Client: The target is a MarR family transcriptional regulator from Nitrobacteraceae, and the binder is a 91-residue minibinder.

Target sequence, possibly a single domain: MPPRRTTLPTRSRIPNETDPPAAAGRRPRDRELVRTLVWNILSINSHMEDIRYFWAGVMRISGPQWLIVMAVHDLDRGNGVSVREVSAKLHVDPSFVTTQTKQLEKDGFMRRKPSSEDARVVLLSLSDKTYKGLANLSTQQEGVEDFVFSDLSEPELVRFTETLTMLRLRLEKASLRLAAEV

Starting design: MKELAIEVLRFLIPYAQSERIRRLLERLLRIVEKYSEEELRRRGWNLVVSPSADPAAASSIPDVFIFPMENGVAARVRQNGRTTILYLWED

Here is the predicted structure of the unmutated complex.
Amino acid sequence: MPPRRTTLPTRSRIPNETDPPAAAGRRPRDRELVRTLVWNILSINSHMEDIRYFWAGVMRISGPQWLIVMAVHDLDRGNGVSVREVSAKLHVDPSFVTTQTKQLEKDGFMRRKPSSEDARVVLLSLSDKTYKGLANLSTQQEGVEDFVFSDLSEPELVRFTETLTMLRLRLEKASLRLAAEV
Amino acid sequence: MKELAIEVLRFLIPYAQSERIRRLLERLLRIVEKYSEEELRRRGWNLVVSPSADPAAASSIPDVFIFPMENGVAARVRQNGRTTILYLWED
């Protein structure tokens, strides 16, 4: 894996000097801390994408196809999953899902079947080959998960998940507000 | 691990959607109970059971998905903030 950063930050600890507080007993928000947090979120997403591409490569499908497989895996309750449901979960066009699932079906990873209730609706489900592939990956995936998260206790993971959920919802609202501005 | 797989298989049997699926699950349970994990592997069986925390699976009512394969099963149980996945099949 090519290195993304090679910097070795080394600094001596210098005794703190007290800076004057910001006006009127209020301290300004630490913008550097916020920027570090945002940068960490972006970096985390980039690394998670690299890991997904690795799993996809093991199964010999593309990264976007991996996401479609995982969406169907998560959503299927025994009756298949519509193209629209996958499109909604992944925030991608239904035409993209249709194109990719046709290829996934051709390659033996997925089944596409017209709904008995509405023949215009295509229902997606995974093949035996795909479930076996996911099973074969699961030990390695658990090893990666253990490496990444083992120093966090279950309560820490719960609190972190709650914080990330709140941020996700607030960012969604912020994005909608910006899109509404002229 | 084999012990969790036995628990999951026993849990799944009442949720079988057909007599055929129920008999499949009962046969799979007997096989897992009978053989060690090493012996299962030597006989061509693949067994994976994977519990995980899942806050979205908060309901106390189990959400059970059973996918019968030709000689095996893939299953998922969501309940009480956890998701448990089972894969078991014969090569």

How does the binder sit?

Consultant: Nothing here is measured: the structures and the effects on binding are all computed. The binder lays a four-stranded sheet against target helices and a loop. Its Phe65, Phe67 and Ala74 surround the target's Tyr131, while its Met69, Tyr87 and Trp89 cover neighboring parts of that helix. Its Asp63, Arg76 and Arg78 make polar contacts with the target's stretch from His73 to Arg77, and its Ser50 reaches the target's Glu142.

Client: Take Tyr87→Leu, on binder strand 4. The tyrosine hydrogen-bonds to the target's His73 and rests against Leu134 and Ala135.

Consultant: This edit is predicted to impair binding greatly, and no reliable bound arrangement emerges. Leucine is hydrophobic, but it probably lacks the reach and polar tip needed to bridge those sites.

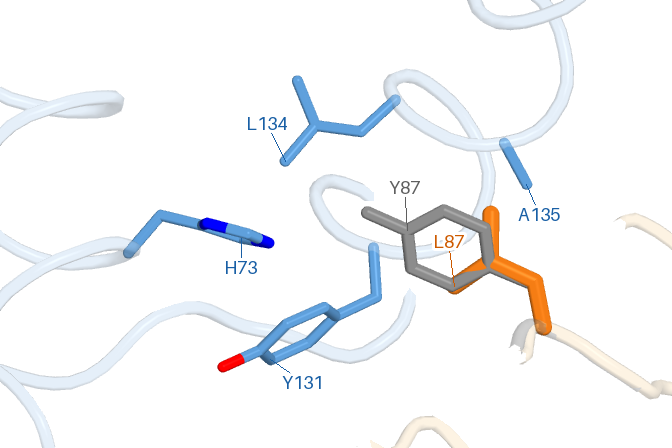
Tyr87→Leu overlaid on the earlier pose, with the old side chain gray, the new one orange, and target His73, Tyr131, Leu134 and Ala135 blue. Here and below, any dashes link polar atoms that lie close in one sampled model; the description keeps to bonds found in a majority of the models.

Client: What about Val48→Ile on strand 1? The valine just grazes the target's Ala135 and Ser138.

Consultant: The mutant ranks about the same, so the starting design stays. Isoleucine settles against Ala135, while the binder's Tyr87 loses contact with the target's Leu134. The gain and loss may cancel.

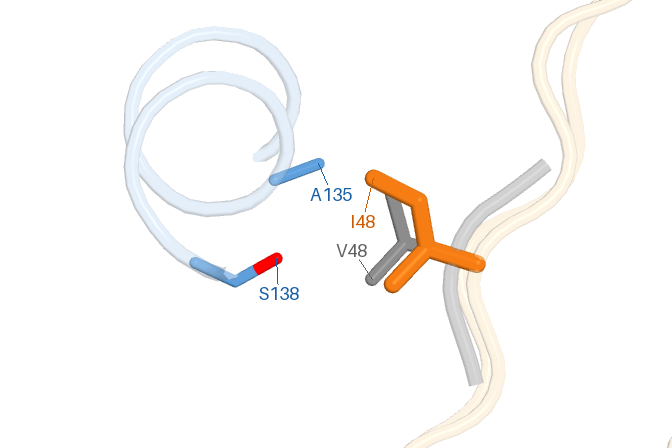
Val48→Ile beside target Ala135 and Ser138.

Client: And Tyr87→Trp with Trp89→Tyr? On strand 4, Tyr87 meets the target's His73, Leu134 and Ala135, and Trp89 lies against Lys132 and Ala135.

Consultant: The pair is far inferior by the score, and the binder's placement becomes uncertain. Both positions remain aromatic, which suggests that ring size and shape matter at one or both.

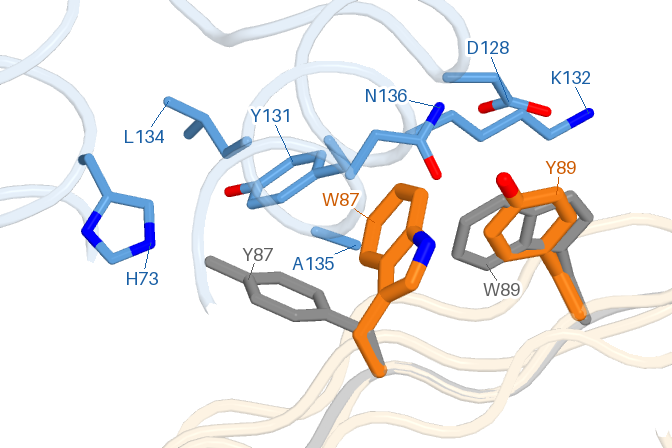
Tyr87→Trp and Trp89→Tyr overlaid on the earlier pose, near target His73, Tyr131, Lys132 and Ala135.

Client: Suppose the valine that skims the target's Ala135 and Ser138 takes the edit Val48→Asp.

Consultant: That is computed to be highly unfavorable, with no convincing complex. Since isoleucine is tolerated, the likely trouble is a charge partly shielded from water, or aspartate's poor fit to a strand.

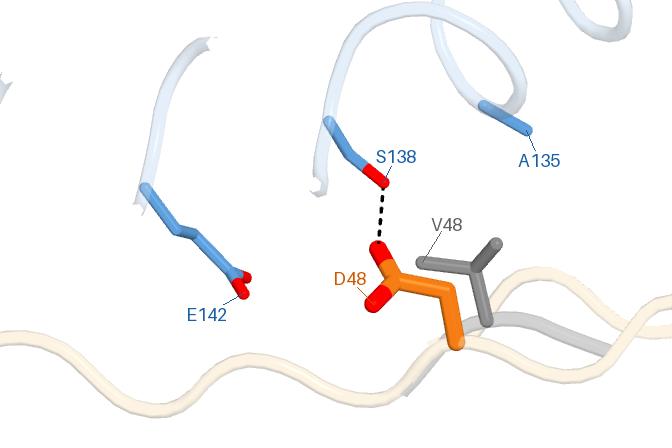
Val48→Asp with target Ala135, Ser138 and Glu142.

Client: How does Arg76→Pro fare? This strand 3 arginine hydrogen-bonds to the target's backbone at His73 and Asp76.

Consultant: It ranks worse, and its docking is unresolved. Proline cannot donate those hydrogen bonds, and it may also disturb the sheet because it lacks a backbone amide hydrogen.

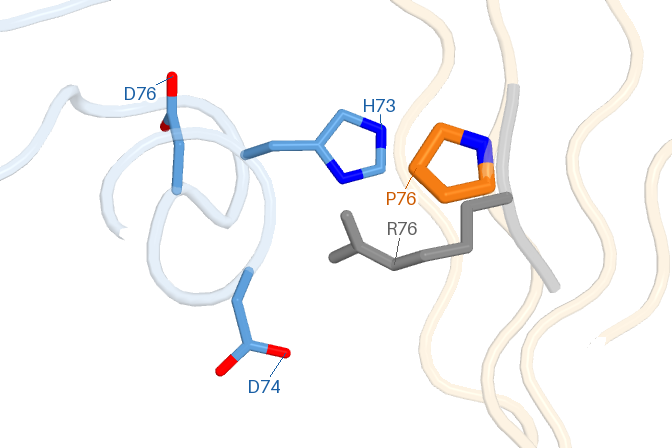
Arg76→Pro with target His73, Asp74 and Asp76.

Client: Consider Met69→His with Arg76→Lys. The methionine, on strand 2, touches the target's Asp128 and Lys132, and the arginine makes those same backbone bonds.

Consultant: Together they are predicted to impair binding severely, leaving no dependable contacts to inspect. Lysine keeps the charge but lacks arginine's broad array of donors, and histidine is less pliable than methionine. Either could be responsible.

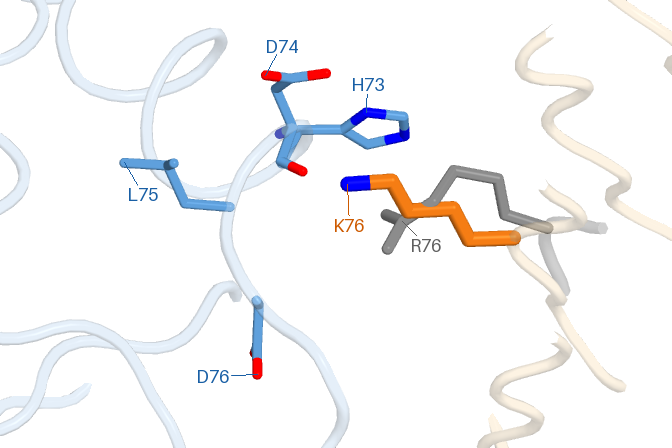
Arg76→Lys overlaid on the earlier pose, with target His73, Asp74, Leu75 and Asp76.

Client: What of Ser50→Val with Phe65→Met? The serine, on strand 1, hydrogen-bonds to the target's Glu142. The phenylalanine, on strand 2, contacts its Asp76, Arg77, Gly78 and Tyr131.

Consultant: This mutant ranks better and becomes the best design so far. Val50 only brushes the target's Ser138 and Glu142, and Met65 keeps the contacts with Asp76 and Arg77. Elsewhere, the target's Asp128 gains a hydrogen bond to the backbone of binder Glu70 and loses touch with binder Phe67, while binder Tyr87 reaches the target's Tyr131. Valine's preference for strands or methionine's flexibility may help the sheet settle, but their effects cannot be separated.

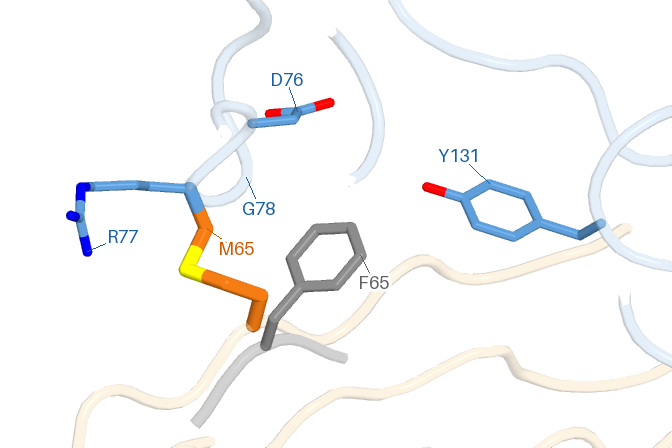
Phe65→Met with target Asp76, Arg77, Gly78 and Tyr131.

Client: On that background, what does Trp89→Glu do? The tryptophan covers the target's Lys132 and Ala135.

Consultant: It is computed to be strongly unfavorable, and the binder finds no clear seat. Glutamate could in principle pair with lysine, but this patch seems to need a broad ring over the alanine and the lysine's hydrocarbon stem.

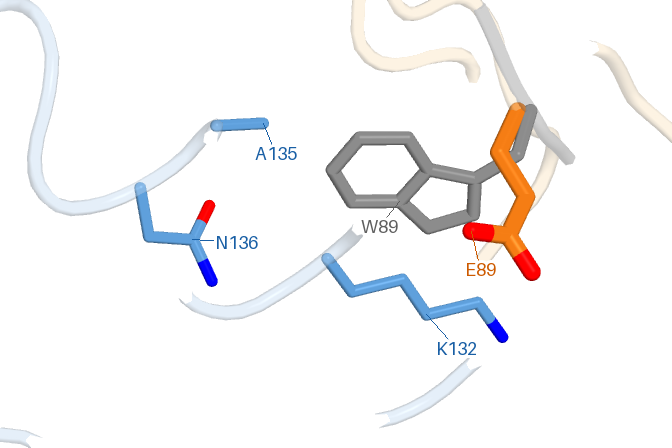
Trp89→Glu overlaid on the earlier pose, with target Lys132, Ala135 and Asn136.

Client: And Val50→Phe with Met69→Asn? The valine lightly meets the target's Ser138 and Glu142, and the methionine now leans on its Asp128 and Tyr131.

Consultant: That mutant ranks far worse, without a trustworthy complex. Phenylalanine might crowd the helix, or the short, polar asparagine might leave Tyr131 less covered.

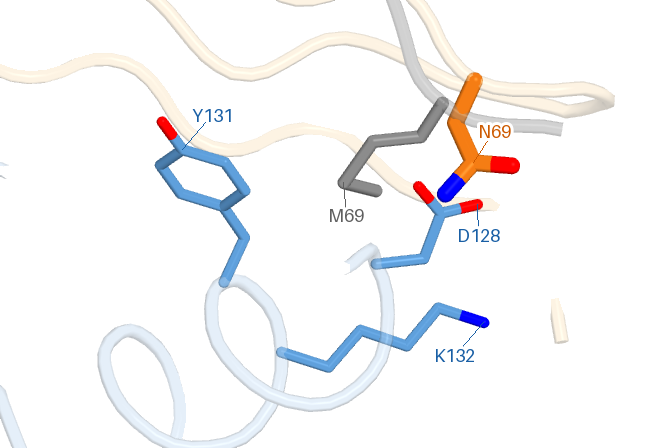
Met69→Asn overlaid on the earlier pose, with target Asp128, Tyr131 and Lys132.

Client: On strand 3, take Ala74→Gly with Arg78→Gln. The alanine touches the target's Tyr131. The arginine forms a salt bridge with the target's Asp74 and hydrogen-bonds to its backbone.

Consultant: By the score this is much inferior, and the binding mode is unclear. Glycine removes a methyl group and may loosen the strand, while glutamine cannot form a salt bridge. Both are plausible costs.

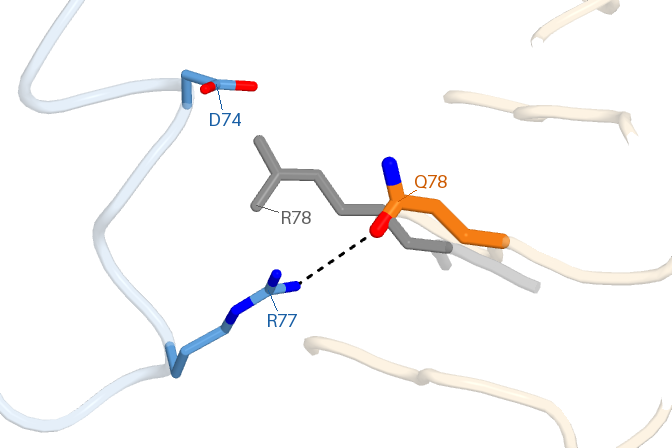
Arg78→Gln with target Asp74 and Arg77.

Client: How about Phe67→Lys with Trp89→Glu? The phenylalanine, on strand 2, sits against the target's Asp76 and Tyr131, and the tryptophan against its Lys132 and Ala135.

Consultant: The combination is predicted to impair binding sharply, with no settled placement. Trp89→Glu already does that alone, so little can be inferred about the lysine.

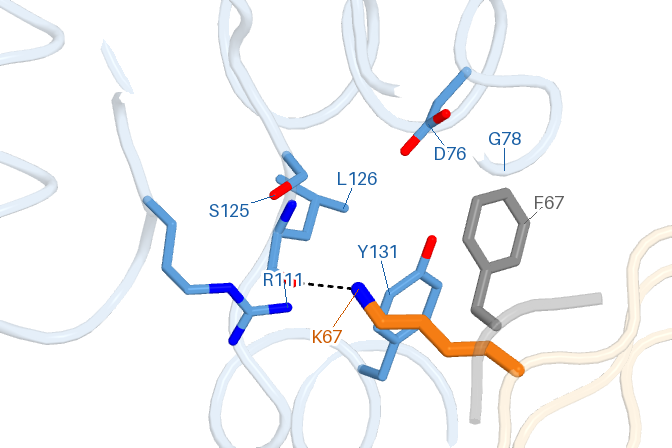
Phe67→Lys near target Asp76, Gly78, Leu126 and Tyr131.

Client: What happens with Arg78→Pro and Tyr87→Phe? The arginine pairs with the target's Asp74, and in this design the tyrosine lies against its Tyr131, Leu134 and Ala135.

Consultant: The mutant ranks much worse and cannot be placed reliably. Proline removes the charge and probably distorts strand 3, so this does not establish whether the tyrosine's hydroxyl matters.

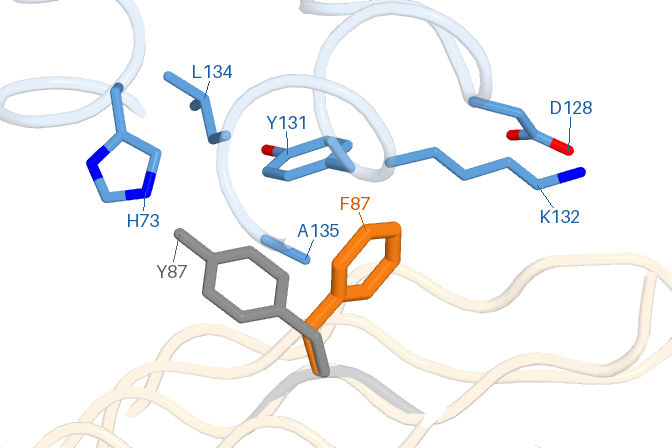
Tyr87→Phe overlaid on the earlier pose, near target His73, Tyr131, Leu134 and Ala135.

Client: Consider Val50→Ile with Asp63→Ile. The valine is just within reach of the target's Ser138 and Glu142, and the aspartate, on strand 2, forms a salt bridge with its Arg77.

Consultant: These edits are predicted to improve binding, and both carry forward. Ile50 makes fuller contact with Ser138 and Glu142, whereas Ile63 only skims Arg77. Binder Phe67 gains the target's Arg77 and Gly78, and binder Arg76 gains a hydrogen bond to His73, but binder Arg78 lets go of the target's Asp74. Added nonpolar contact and isoleucine's affinity for strand geometry may outweigh the lost salt bridges, though neither edit can be credited alone.

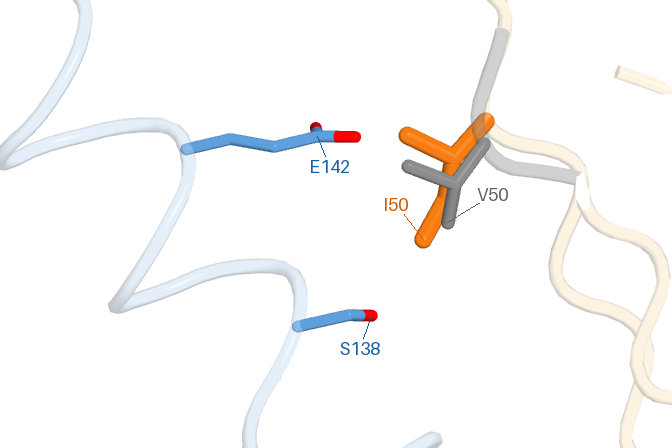
Val50→Ile with target Ser138 and Glu142.

Client: From there, what about Met69→Leu? The methionine contacts the target's Asp128 and Lys132.

Consultant: It is inferior by the score, so methionine stays. Leucine touches Asp128 and Tyr131 of the target but misses Lys132. Its shorter, branched chain probably spans this part of the helix less well.

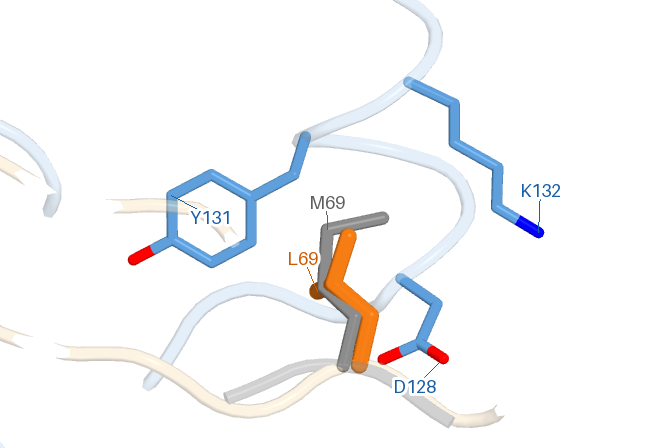
Met69→Leu with target Asp128, Tyr131 and Lys132.

Client: And Phe67→His? The phenylalanine now rests on the target's Asp76, Arg77, Gly78 and Tyr131.

Consultant: The edit is computed to be favorable, making this the best design so far. Histidine gives up the loop contacts, keeps Tyr131 and hydrogen-bonds to the target's Asp128. Binder Met65 and Met69 both gain contact with Tyr131, and Met65 also with the target's Asp76. Binder Glu70 loses its backbone bond to Asp128, along with a close approach of like charges, and binder Arg76 loses its added bond to His73. A ring with a polar edge seems well matched to a site between a tyrosine and a carboxylate.

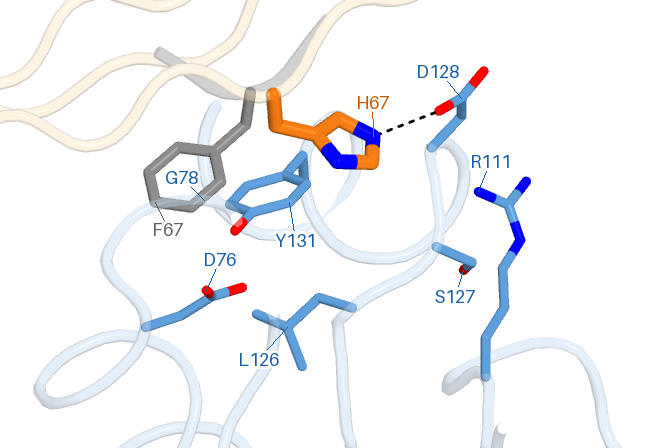
Phe67→His near target Asp76, Gly78, Asp128 and Tyr131.

Client: What of Gln17→Pro with Met69→Leu? The glutamine, in a binder loop, grazes the target's Arg77, Gly78 and Asn79. The methionine spans its Asp128, Tyr131 and Lys132.

Consultant: This mutant ranks worse. Proline makes no lasting target contact, and leucine again misses Lys132. That loss may be sufficient explanation, so the proline's share is unknown.

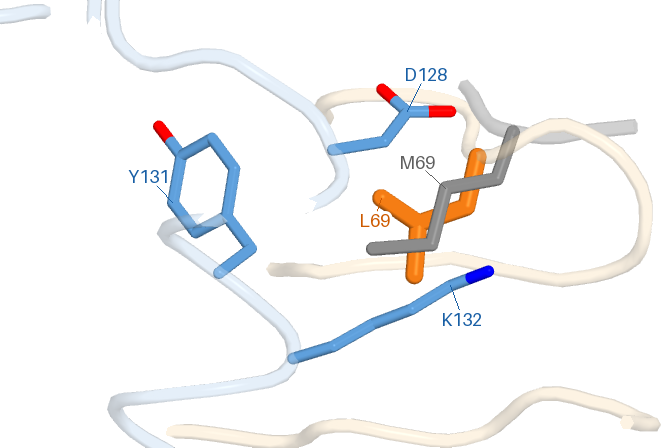
Met69→Leu beside target Asp128, Tyr131 and Lys132.

Client: Take Ala74→Lys with Trp89→Phe. The alanine faces the target's Tyr131, and the tryptophan covers its Lys132, Ala135 and Asn136.

Consultant: The pair is computed to be very unfavorable, with no credible docking. Lysine may not fit where a methyl group meets Tyr131, and phenylalanine offers less surface than tryptophan.

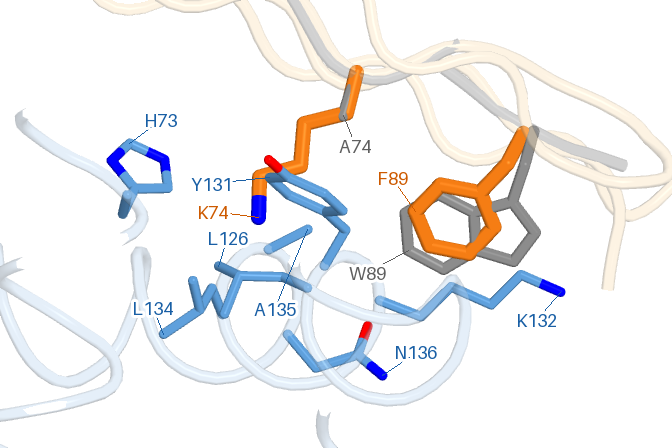
Trp89→Phe and Ala74→Lys overlaid on the earlier pose, near target Tyr131, Lys132, Ala135 and Asn136.

Client: How does Tyr87→Asn fare? The tyrosine hydrogen-bonds to the target's His73 and nestles among its Tyr131, Leu134 and Ala135.

Consultant: It ranks far worse, and the complex is poorly defined. Asparagine offers polarity and leucine offered hydrophobicity, yet both fall well short, suggesting that the site needs tyrosine's length and ring.

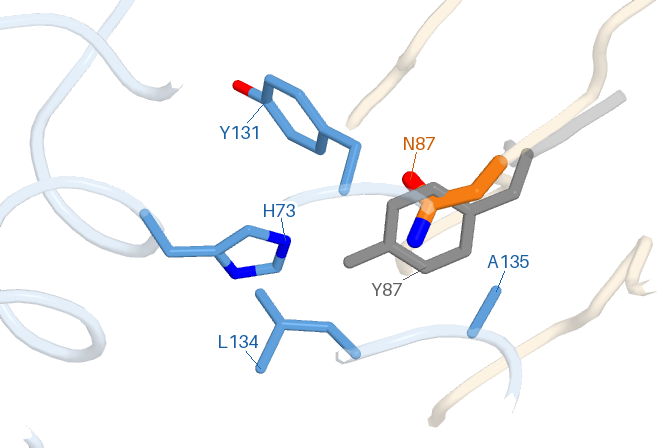
Tyr87→Asn with target His73, Tyr131, Leu134 and Ala135.

Client: Which design is best overall?

Consultant: The one carrying Ser50→Ile, Asp63→Ile, Phe65→Met and Phe67→His. It is far superior to the start by the score, and its interface is predicted with confidence.

Its sequence: MKELAIEVLRFLIPYAQSERIRRLLERLLRIVEKYSEEELRRRGWNLVVIPSADPAAASSIPIVMIHPMENGVAARVRQNGRTTILYLWED

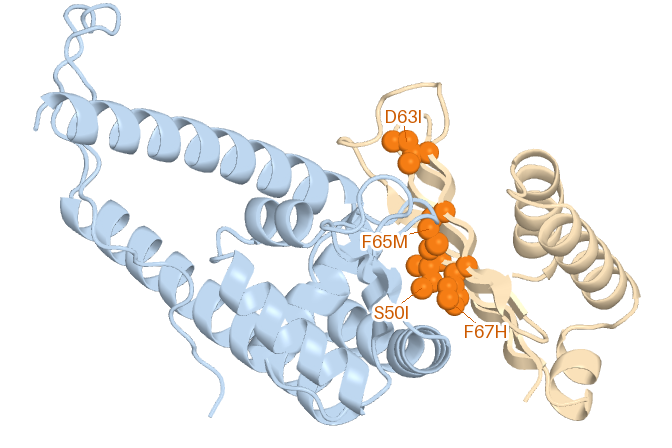
The whole final complex, with the target pale blue, the binder pale orange, and side chains that differ from the start as orange spheres.

Client: What does this target want from a binder?

Consultant: The predictions favor a sheet that closely covers the target helix around Tyr131 and Ala135. On the binder, that means Tyr87 and Trp89, both supported by single edits, a long, flexible Met69 reaching the target's Lys132, and His67 bonding to its Asp128. A small Ala74 also appears to suit the binder, though it is only varied alongside other edits.

Toward the target's His73 to Asp76, the predictions favor binder Arg76 as a donor to the backbone. They less directly support binder Arg78, whose salt bridge to the target's Asp74 is present again in the final design. At the margins, they favor nonpolar binder residues, with Ile50, Ile63 and Met65 each arriving as part of a pair, and either valine or isoleucine at position 48.

They argue against acidic residues at binder positions 48 and 89, proline in strand 3, a shorter chain at 69, and shrinking or swapping the aromatic side chains at 87 and 89.